The target is a DUF3768 domain-containing protein from bacteria.

Target sequence: MHDENATQMAALNGQARRSFDGCRVVITQGIQALGEASISSVLSAVRQFDAFTCDNDPFGEQDFGQITHDGHSIFWKFDYYDLDFTMHSPDPSDPSVTARILTVMLAEEY

Starting nanobody, numbered straight along the chain: QVQLVETGGGLVQPGGSLRLSCTASGFTFSFYDMTWYRQAPGKQRELVAVIRSSGGRTNYTDSVRGRFTISRDNTKNMVYLQMNSLKPEDTAVYYCNVRYSDSWGQGTQVTVSS

Backbone model:
């Protein structure tokens, strides 16, 4: 069972992932190389991702997922920085002190 | 090259305890969340426990919650799994891993049998 902080994190991450609002979306060189149509499809699949399990989301924060596109294994992942991007956020559950980064990458880039 | 070496397995009676250790090298250990998995014969590998890179937060699969404790020592690049109140269903090869990684060591066998 996940604690209240994990529930709040999952809500913030889920809203940001589905809307791309409240985060900065970064795509890696490997994703860019797939081409514009594939990039669009990958980002749509990330926004629609809902296949969380206890195994793949063990903290219940919904901060990572894997999708497959045209035979490529693709990860998406949240990271949390302070607003100046100098260190980890002092409180990732507080958007007022957190820069939330959603990175989409090939699994081999991880 | 990521290297993971699991030790501490053995044969133990139900209700007994074991402490598993994992020595990690080939990467900056303190940057990564670490996991313990187990795999019983004929079954898929399953997550047992996970610990954040800082060591401050942990979680467990329901079947081991309250019986197993994951911990880490970032100065020694070690991850531990304290297993108490062991049951026959805990019998498996146990693996540590970097969270989200597919690099695996040889594992360590835990057998719980009367």
């Amino acid at each position: 069972m996940h604690d209240e902080n994990a529930t709040q994190m999952a809500a913030l991450n889920g809203q940001a992932r589905r809307s791309f609002d409240g985060c900065r979306v970064v795509i890696t060189q490997g994703i860019q190389a797939l081409g514009e149509a594939s990039i669009s499809s990958v980002l749509s699949a990330v926004r629609q991702f809902d296949a969380f399990t206890c195994d793949n989301d063990p903290f219940g924060e919904q901060d990572f997922g894997q999708i497959t596109h045209d035979g490529h294994s693709i990860f998406w992942k949240f990271d949390y920085y302070d607003l100046d991007f100098t260190m980890h956020s002092p409180d990732p559950s507080d958007p007022s002190v957190t820069a939330r980064i959603l990175t989409v990458m090939l699994a081999e880039e991880y | 090259q990521v290297q993971l070496v699991e030790t501490g397995g053995g044969l133990v009676q139900p209700g007994g305890s074991l402490r598993l250790s994992c020595t990690a090298s080939g990467f900056t250990f303190s940057f990564y969340d670490m996991t313990w998995y187990r795999q019983a014969p004929g079954k898929q590998r399953e997550l047992v426990a996970v610990i954040r890179s800082s060591g401050g937060r942990t979680n467990y699969t329901d079947s081991v919650r309250g019986r197993f404790t994951i911990s880490r020592d970032n100065t020694k690049n070690m991850v531990y799994l304290q297993m108490n109140s062991l049951k026959p269903e805990d019998t498996a090869v146990y693996y540590c891993n970097v969270r989200y990684s597919d690099s695996w060591g040889q594992g360590t066998q835990v057998t719980v049998s009367s």

All structures here are predictions, and every effect on binding is computed from them rather than measured.

## Position 59

What does N to Q at position 59 do? The binder's N59, in CDR2, hydrogen-bonds to the target's H2 and P58 backbone and rests against its F59. The modelled interaction gets weaker, with no reliable placement on the target, so the starting design remains the incumbent. Glutamine's extra carbon may push the amide out of register.

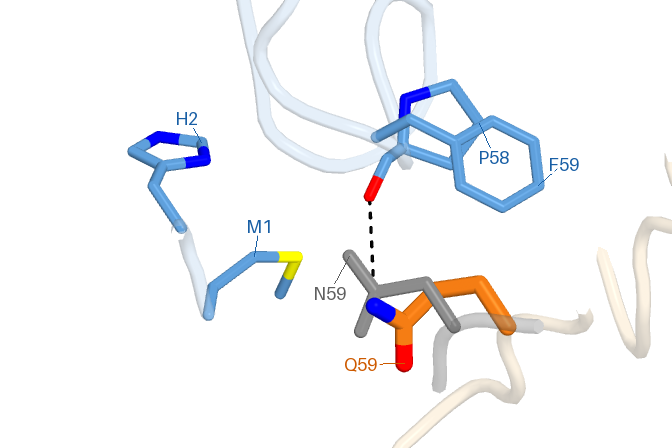
N to Q at position 59 near target H2, P58 and F59, with the old side chain gray, the new one orange and target residues blue. Here and below, any dashes link polar atoms that lie close in one sampled model; the text follows the consensus of the predictions, so the two can differ.

## Positions 58 and 100

What about T to P at position 58 with Y to S at position 100? The binder's T58 grazes target F59, while its Y100, in CDR3, lies against target F64. This step weakens the modelled interaction, and the pose becomes uncertain. Proline could strain the backbone and serine gives up an aromatic contact; either might be responsible.

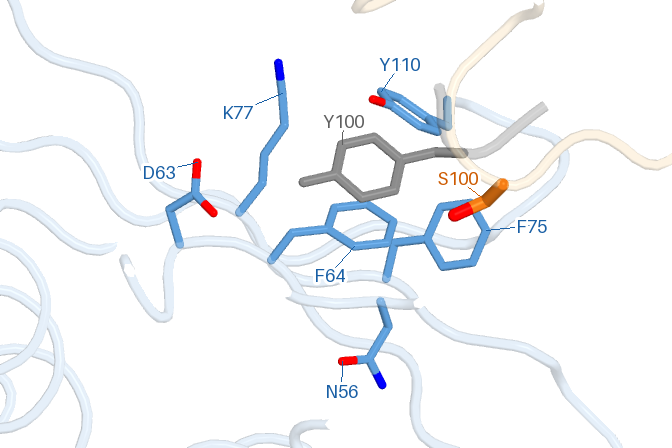
Y to S at position 100, with target N56, F64 and F75.

## Lysine at 52

How does R to K at position 52 fare? The binder's R52 leans on target F59 and forms salt bridges with E61 and D63. The modelled interaction gets weaker, and no convincing pose emerges. Charge alone seems insufficient: arginine's broad, flat tip can span two carboxylates more readily than lysine's single amine.

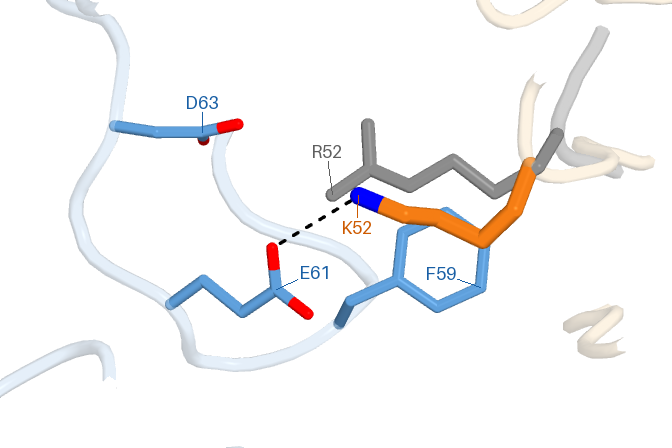
R to K at position 52, beside target F59, E61 and D63.

## Serine at 52

And R to S at position 52, replacing that same partner of target F59, E61 and D63? The result is a weaker modelled interaction, without a dependable pose. Serine is short and neutral, so it probably supplies neither the packing nor the salt bridges.

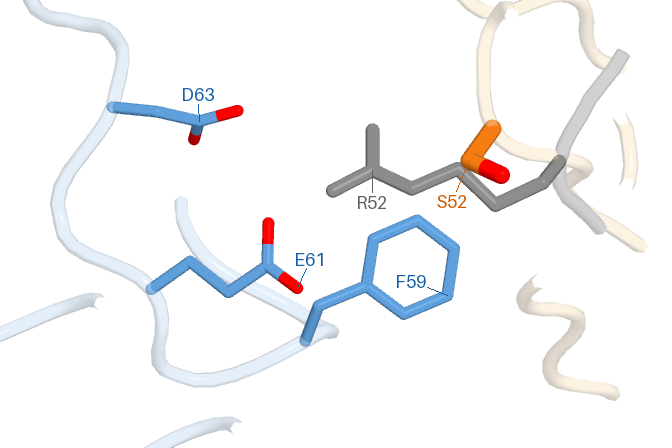
R to S at position 52, with target F59, E61 and D63.

## Position 101

What follows from S to K at position 101? The binder's S101, in CDR3, has no lasting contact with the target. The modelled interaction gets stronger, and this design becomes the incumbent. K101 lies against target Y110 and hydrogen-bonds to its backbone, although binder R99 loses touch with target F59. Lysine's reach likely helps, and Y110 ends the target chain, where a free carboxylate would suit a positive neighbour.

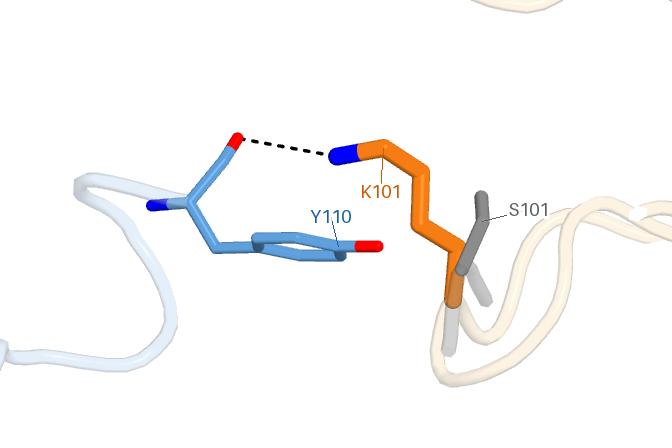
S to K at position 101, next to target Y110.

## Positions 51 and 57

What if I to P at position 51 accompanies R to S at position 57? The binder's I51 only brushes target F59; its R57 packs there and forms salt bridges with target D3 and E61. The modelled interaction gets much weaker, and the placement is doubtful. Lost charge pairing, a backbone distorted by proline, or both could explain it.

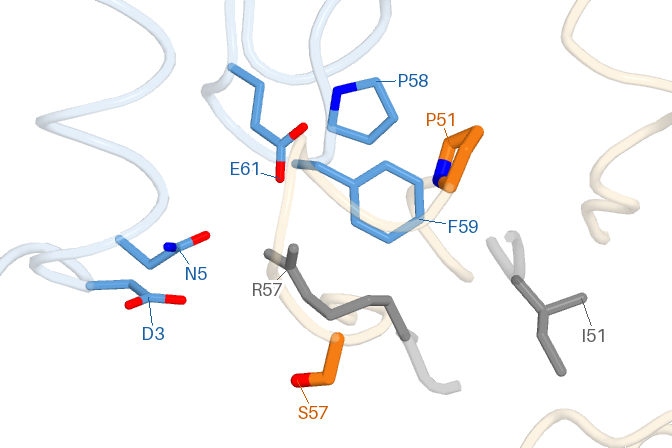
R to S at position 57 and I to P at position 51, laid onto the earlier pose near target D3, F59 and E61.

## Phenylalanine at 99

Where does R to F at position 99 lead? The binder's R99, in CDR3, sits against target P58 and makes a salt bridge with D63. The modelled interaction gets much stronger, giving a new incumbent. F99 packs against target N56, P58 and F64, and a backbone hydrogen bond links it to Y110. A flat, nonpolar ring apparently gains more among these residues than the salt bridge provided, especially as binder R52 still pairs with D63.

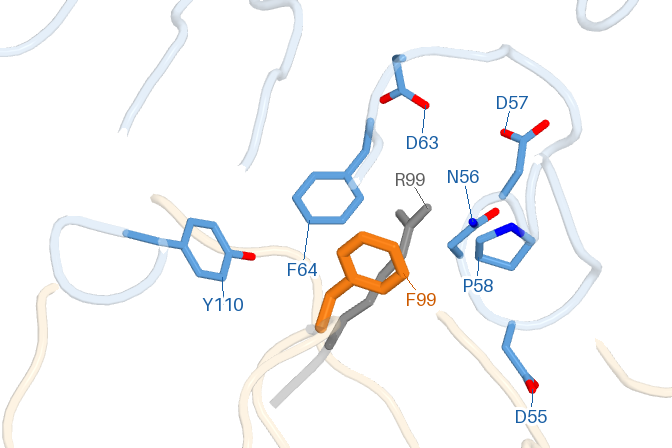
R to F at position 99, among target N56, P58, D63, F64 and Y110.

## Positions 33 and 99

What comes of D to G at position 33 with F to V at position 99? The binder's D33, in CDR1, hardly meets target F59, while F99 contacts target N56, P58, F64 and Y110. The modelled interaction weakens sharply, leaving no trustworthy pose. Valine may underfill the ring's space, though glycine could also loosen CDR1.

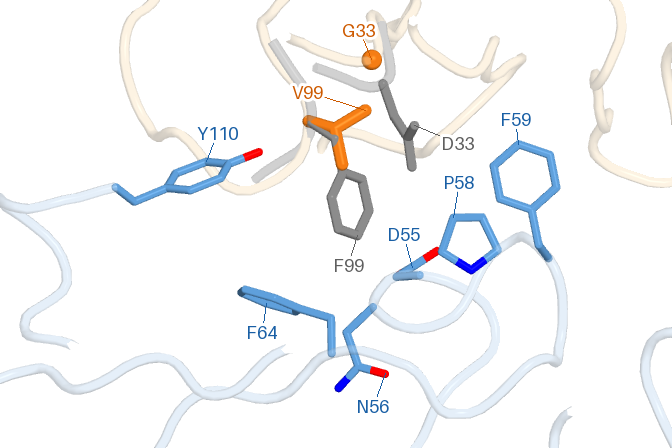
F to V at position 99 and D to G at position 33, with target P58, F59 and F64.

## Threonine at 52

How about R to T at position 52? The arginine still engages target F59, E61 and D63. A much weaker modelled interaction follows, with the binder's location unresolved. Like serine, threonine presumably falls short of the acidic pair and has no charge to offer it.

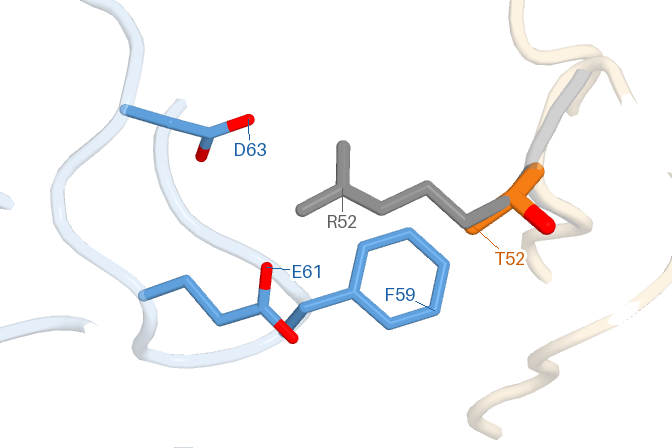
R to T at position 52, laid onto the earlier pose beside target F59, E61 and D63.

## Positions 57 and 100

What happens with R to K at position 57 and Y to W at position 100? The binder's R57 pairs with target D3 and E61 and touches F59; its Y100 now lies against target N56, F64 and F75. The modelled interaction gets stronger, and both swaps enter the incumbent.

K57 keeps the contacts with target E61 and F59, trading D3 for a hydrogen bond to N5. W100 retains tyrosine's partners and adds target D55. The larger ring plausibly covers this aromatic patch better, but the step cannot divide the credit between the swaps.

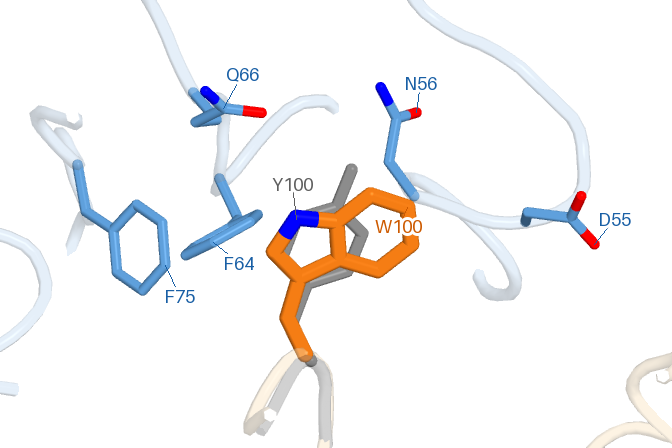
Y to W at position 100, against target D55, N56, F64 and F75.

## Positions 100 and 101

What do W to Y at position 100 and K to S at position 101 do together? The binder's W100 covers target D55, N56, F64 and F75, and K101 holds target Y110. The modelled interaction gets weaker. Y100 exchanges target D55 for Q66, while S101 loses the hydrogen bond and scarcely reaches Y110. Since lysine helped on its own earlier, its removal probably contributes.

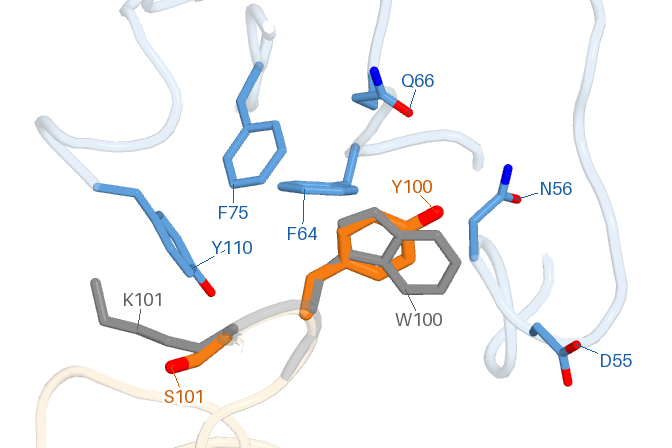
W to Y at position 100 and K to S at position 101, with target F64, F75 and Y110.

## Positions 57 and 99

Now, what of K to V at position 57 with F to Y at position 99? The binder's K57 contacts target N5, F59 and E61; F99 nestles among target N56, P58 and F64. The modelled interaction becomes far weaker, and no credible pose is found. Valine cannot form lysine's polar bonds, and tyrosine's hydroxyl may crowd the site, but neither swap is tested alone.

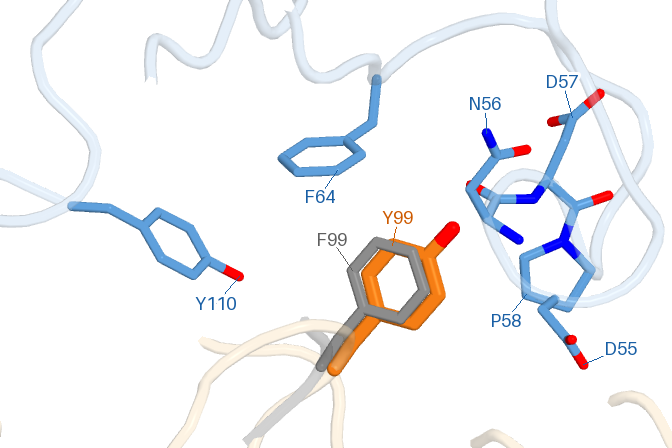
F to Y at position 99, laid onto the earlier pose near target N56, P58 and F64.

## Tyrosine at 52

What does R to Y at position 52 bring? Here the arginine lies on target F59 while bridging E61 and D63. The modelled interaction gets much weaker, with an unsettled pose. Tyrosine has bulk but no positive charge, whereas lysine had charge but a different shape, so the site appears to need arginine's combination.

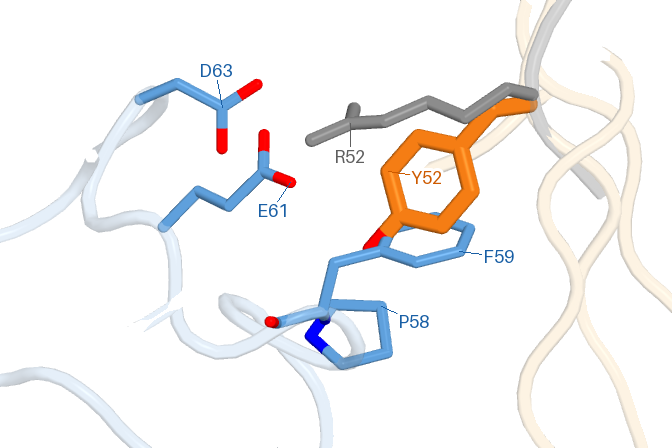
R to Y at position 52, laid onto the earlier pose with target F59, E61 and D63.

## Tryptophan at 99

How does F to W at position 99 play out? The binder's F99 packs against target N56, P58 and F64, with a backbone bond to Y110. This swap makes the modelled interaction weaker. W99 keeps those contacts except F64. Binder W100 shifts from target D55 to Q66, and framework residue L47 gains target P58, suggesting that the larger ring slightly reseats the binder.

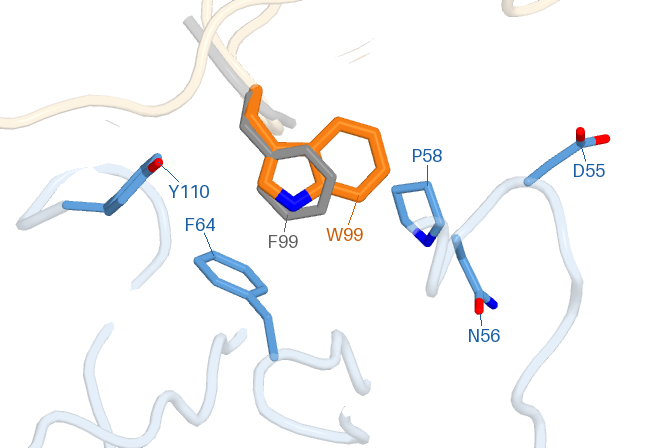
F to W at position 99, with target N56, P58, F64 and Y110.

## Positions 50 and 51

What follows V to G at position 50 with I to Y at position 51? The binder's V50, in CDR2, rests on target P58 and F59, while I51 skims F59. The modelled interaction weakens greatly. Both new residues make only glancing contact with target F59; binder L47 gains target P58, and W100 trades D55 for Q66. Removing valine likely leaves a gap, though tyrosine might also disturb the fold.

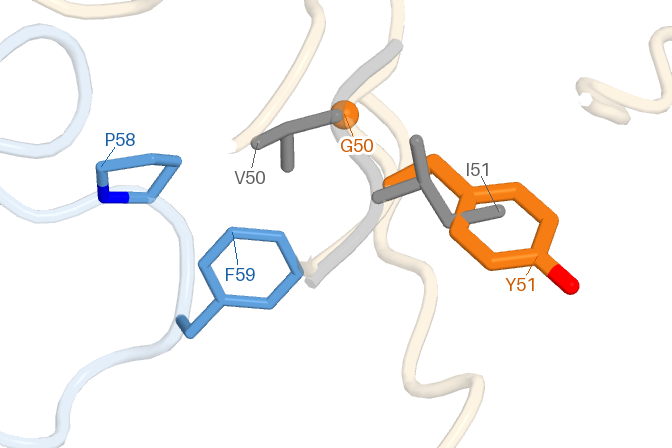
V to G at position 50 and I to Y at position 51, by target P58 and F59.

## Positions 57 and 101

What about K to R at position 57 with K to S at position 101? The binder's K57 contacts target N5, F59 and E61, and K101 contacts target Y110. The modelled interaction gets weaker. R57 keeps F59 and E61 but not N5, and S101 makes no stable contact. Losing the hold on Y110 is again a likely contributor, leaving arginine's own effect unclear.

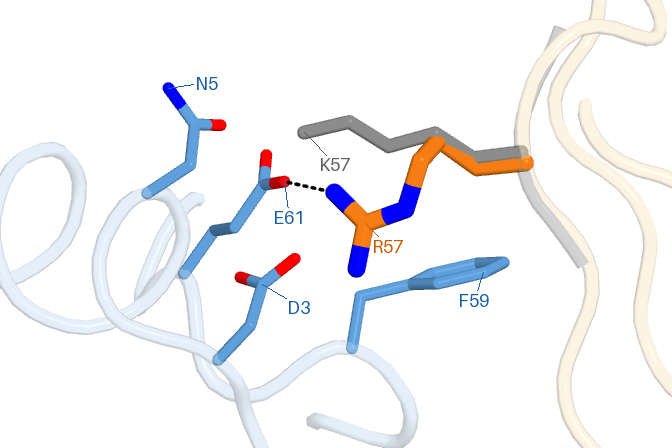
K to R at position 57, with target D3, N5, F59 and E61.

## Positions 59 and 99

Where do N to R at position 59 and F to Q at position 99 take us? The binder's N59 bonds to the target's P58 backbone and touches F59; F99 sits against target N56, P58 and F64. The modelled interaction ends up much weaker, with no assured placement. Arginine may be too long for asparagine's spot and glutamine too polar for the ring's, but their effects cannot be separated.

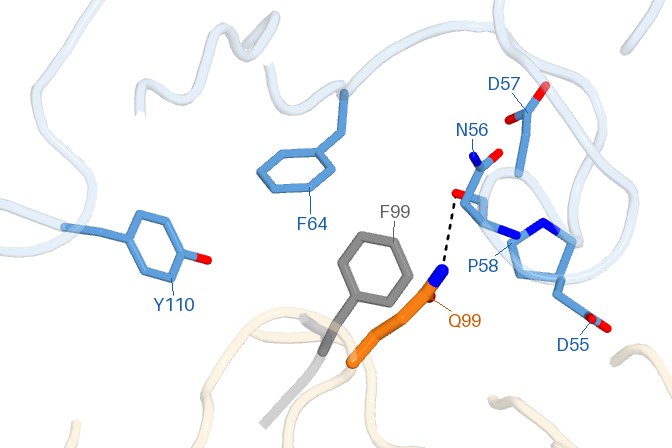
F to Q at position 99, near target N56, P58 and F64.

## Position 58

What does T to D at position 58 do? The binder's T58 has only a faint contact with target F59. The modelled interaction stays about the same, and the incumbent stands. D58 is just as peripheral, which probably explains why its negative charge is tolerated.

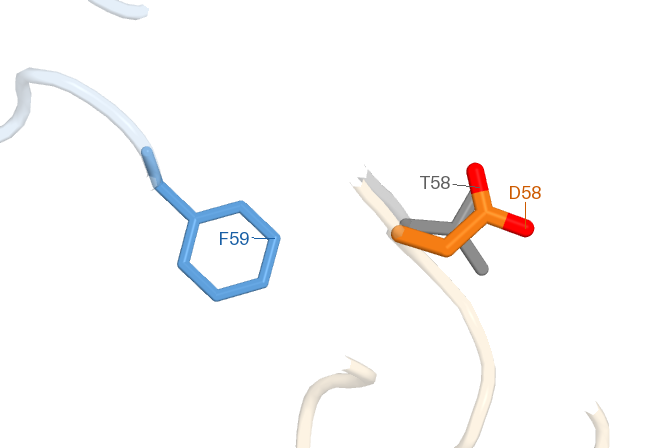
T to D at position 58, near target F59.

## Positions 50 and 99

How does V to I at position 50 combine with F to W at position 99? The binder's V50 packs against target P58 and F59, and F99 against N56, P58 and F64. The modelled interaction is essentially unchanged, so neither swap is kept. Both residues retain their predecessors' contacts, while binder L47 gains target P58 and W100 moves from D55 to Q66. Because W99 alone weakened the modelled interaction, isoleucine's extra carbon may compensate.

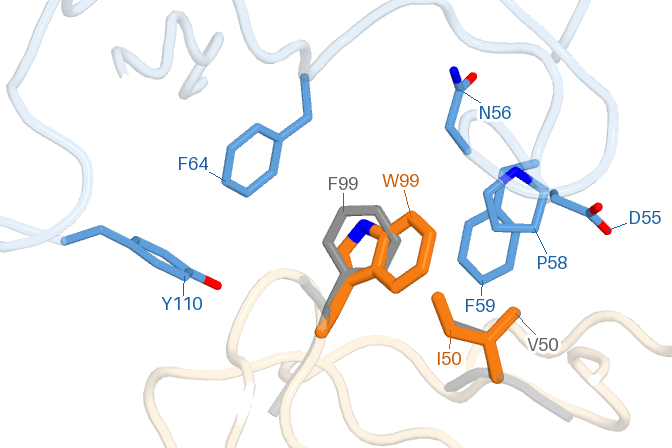
F to W at position 99 and V to I at position 50, with target P58, F59 and F64.

## What the target wants

The best design carries R to K at position 57, R to F at position 99, Y to W at position 100 and S to K at position 101. Its modelled interaction is much stronger than the starting design's, and its interface is confidently predicted.

Its sequence is: QVQLVETGGGLVQPGGSLRLSCTASGFTFSFYDMTWYRQAPGKQRELVAVIRSSGGKTNYTDSVRGRFTISRDNTKNMVYLQMNSLKPEDTAVYYCNVFWKDSWGQGTQVTVSS

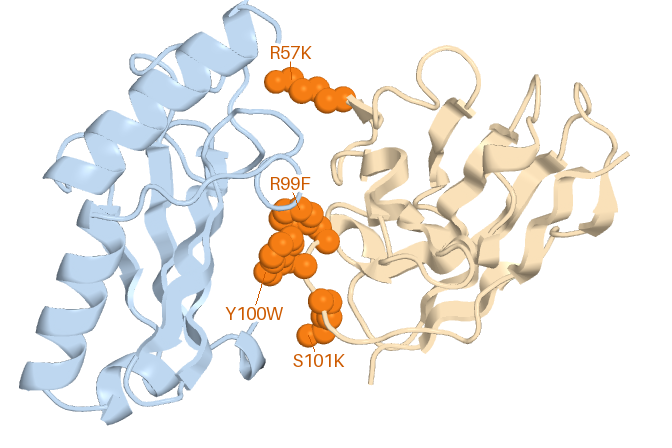
The whole final complex, with the target pale blue, the binder pale orange and side chains that differ from the start as orange spheres.

In CDR2, the predictions favor a binder built around the target's P58 to D63 loop: valine or perhaps isoleucine at 50, asparagine at 59, arginine at 52 for target E61 and D63, and a long, positive side chain at 57 for E61.

In CDR3, they favor phenylalanine at 99 against target P58 and F64, a large aromatic at 100 over F64 and F75, and lysine at 101 on Y110, which binder Y32 also contacts.

They argue against replacing the binder's R52, lengthening N59 or enlarging F99 to tryptophan on its own. With less certainty, because those swaps came in pairs, they also disfavor small or polar residues at 99, short ones at 57 and 100, glycine at 50 and proline at 51 or 58.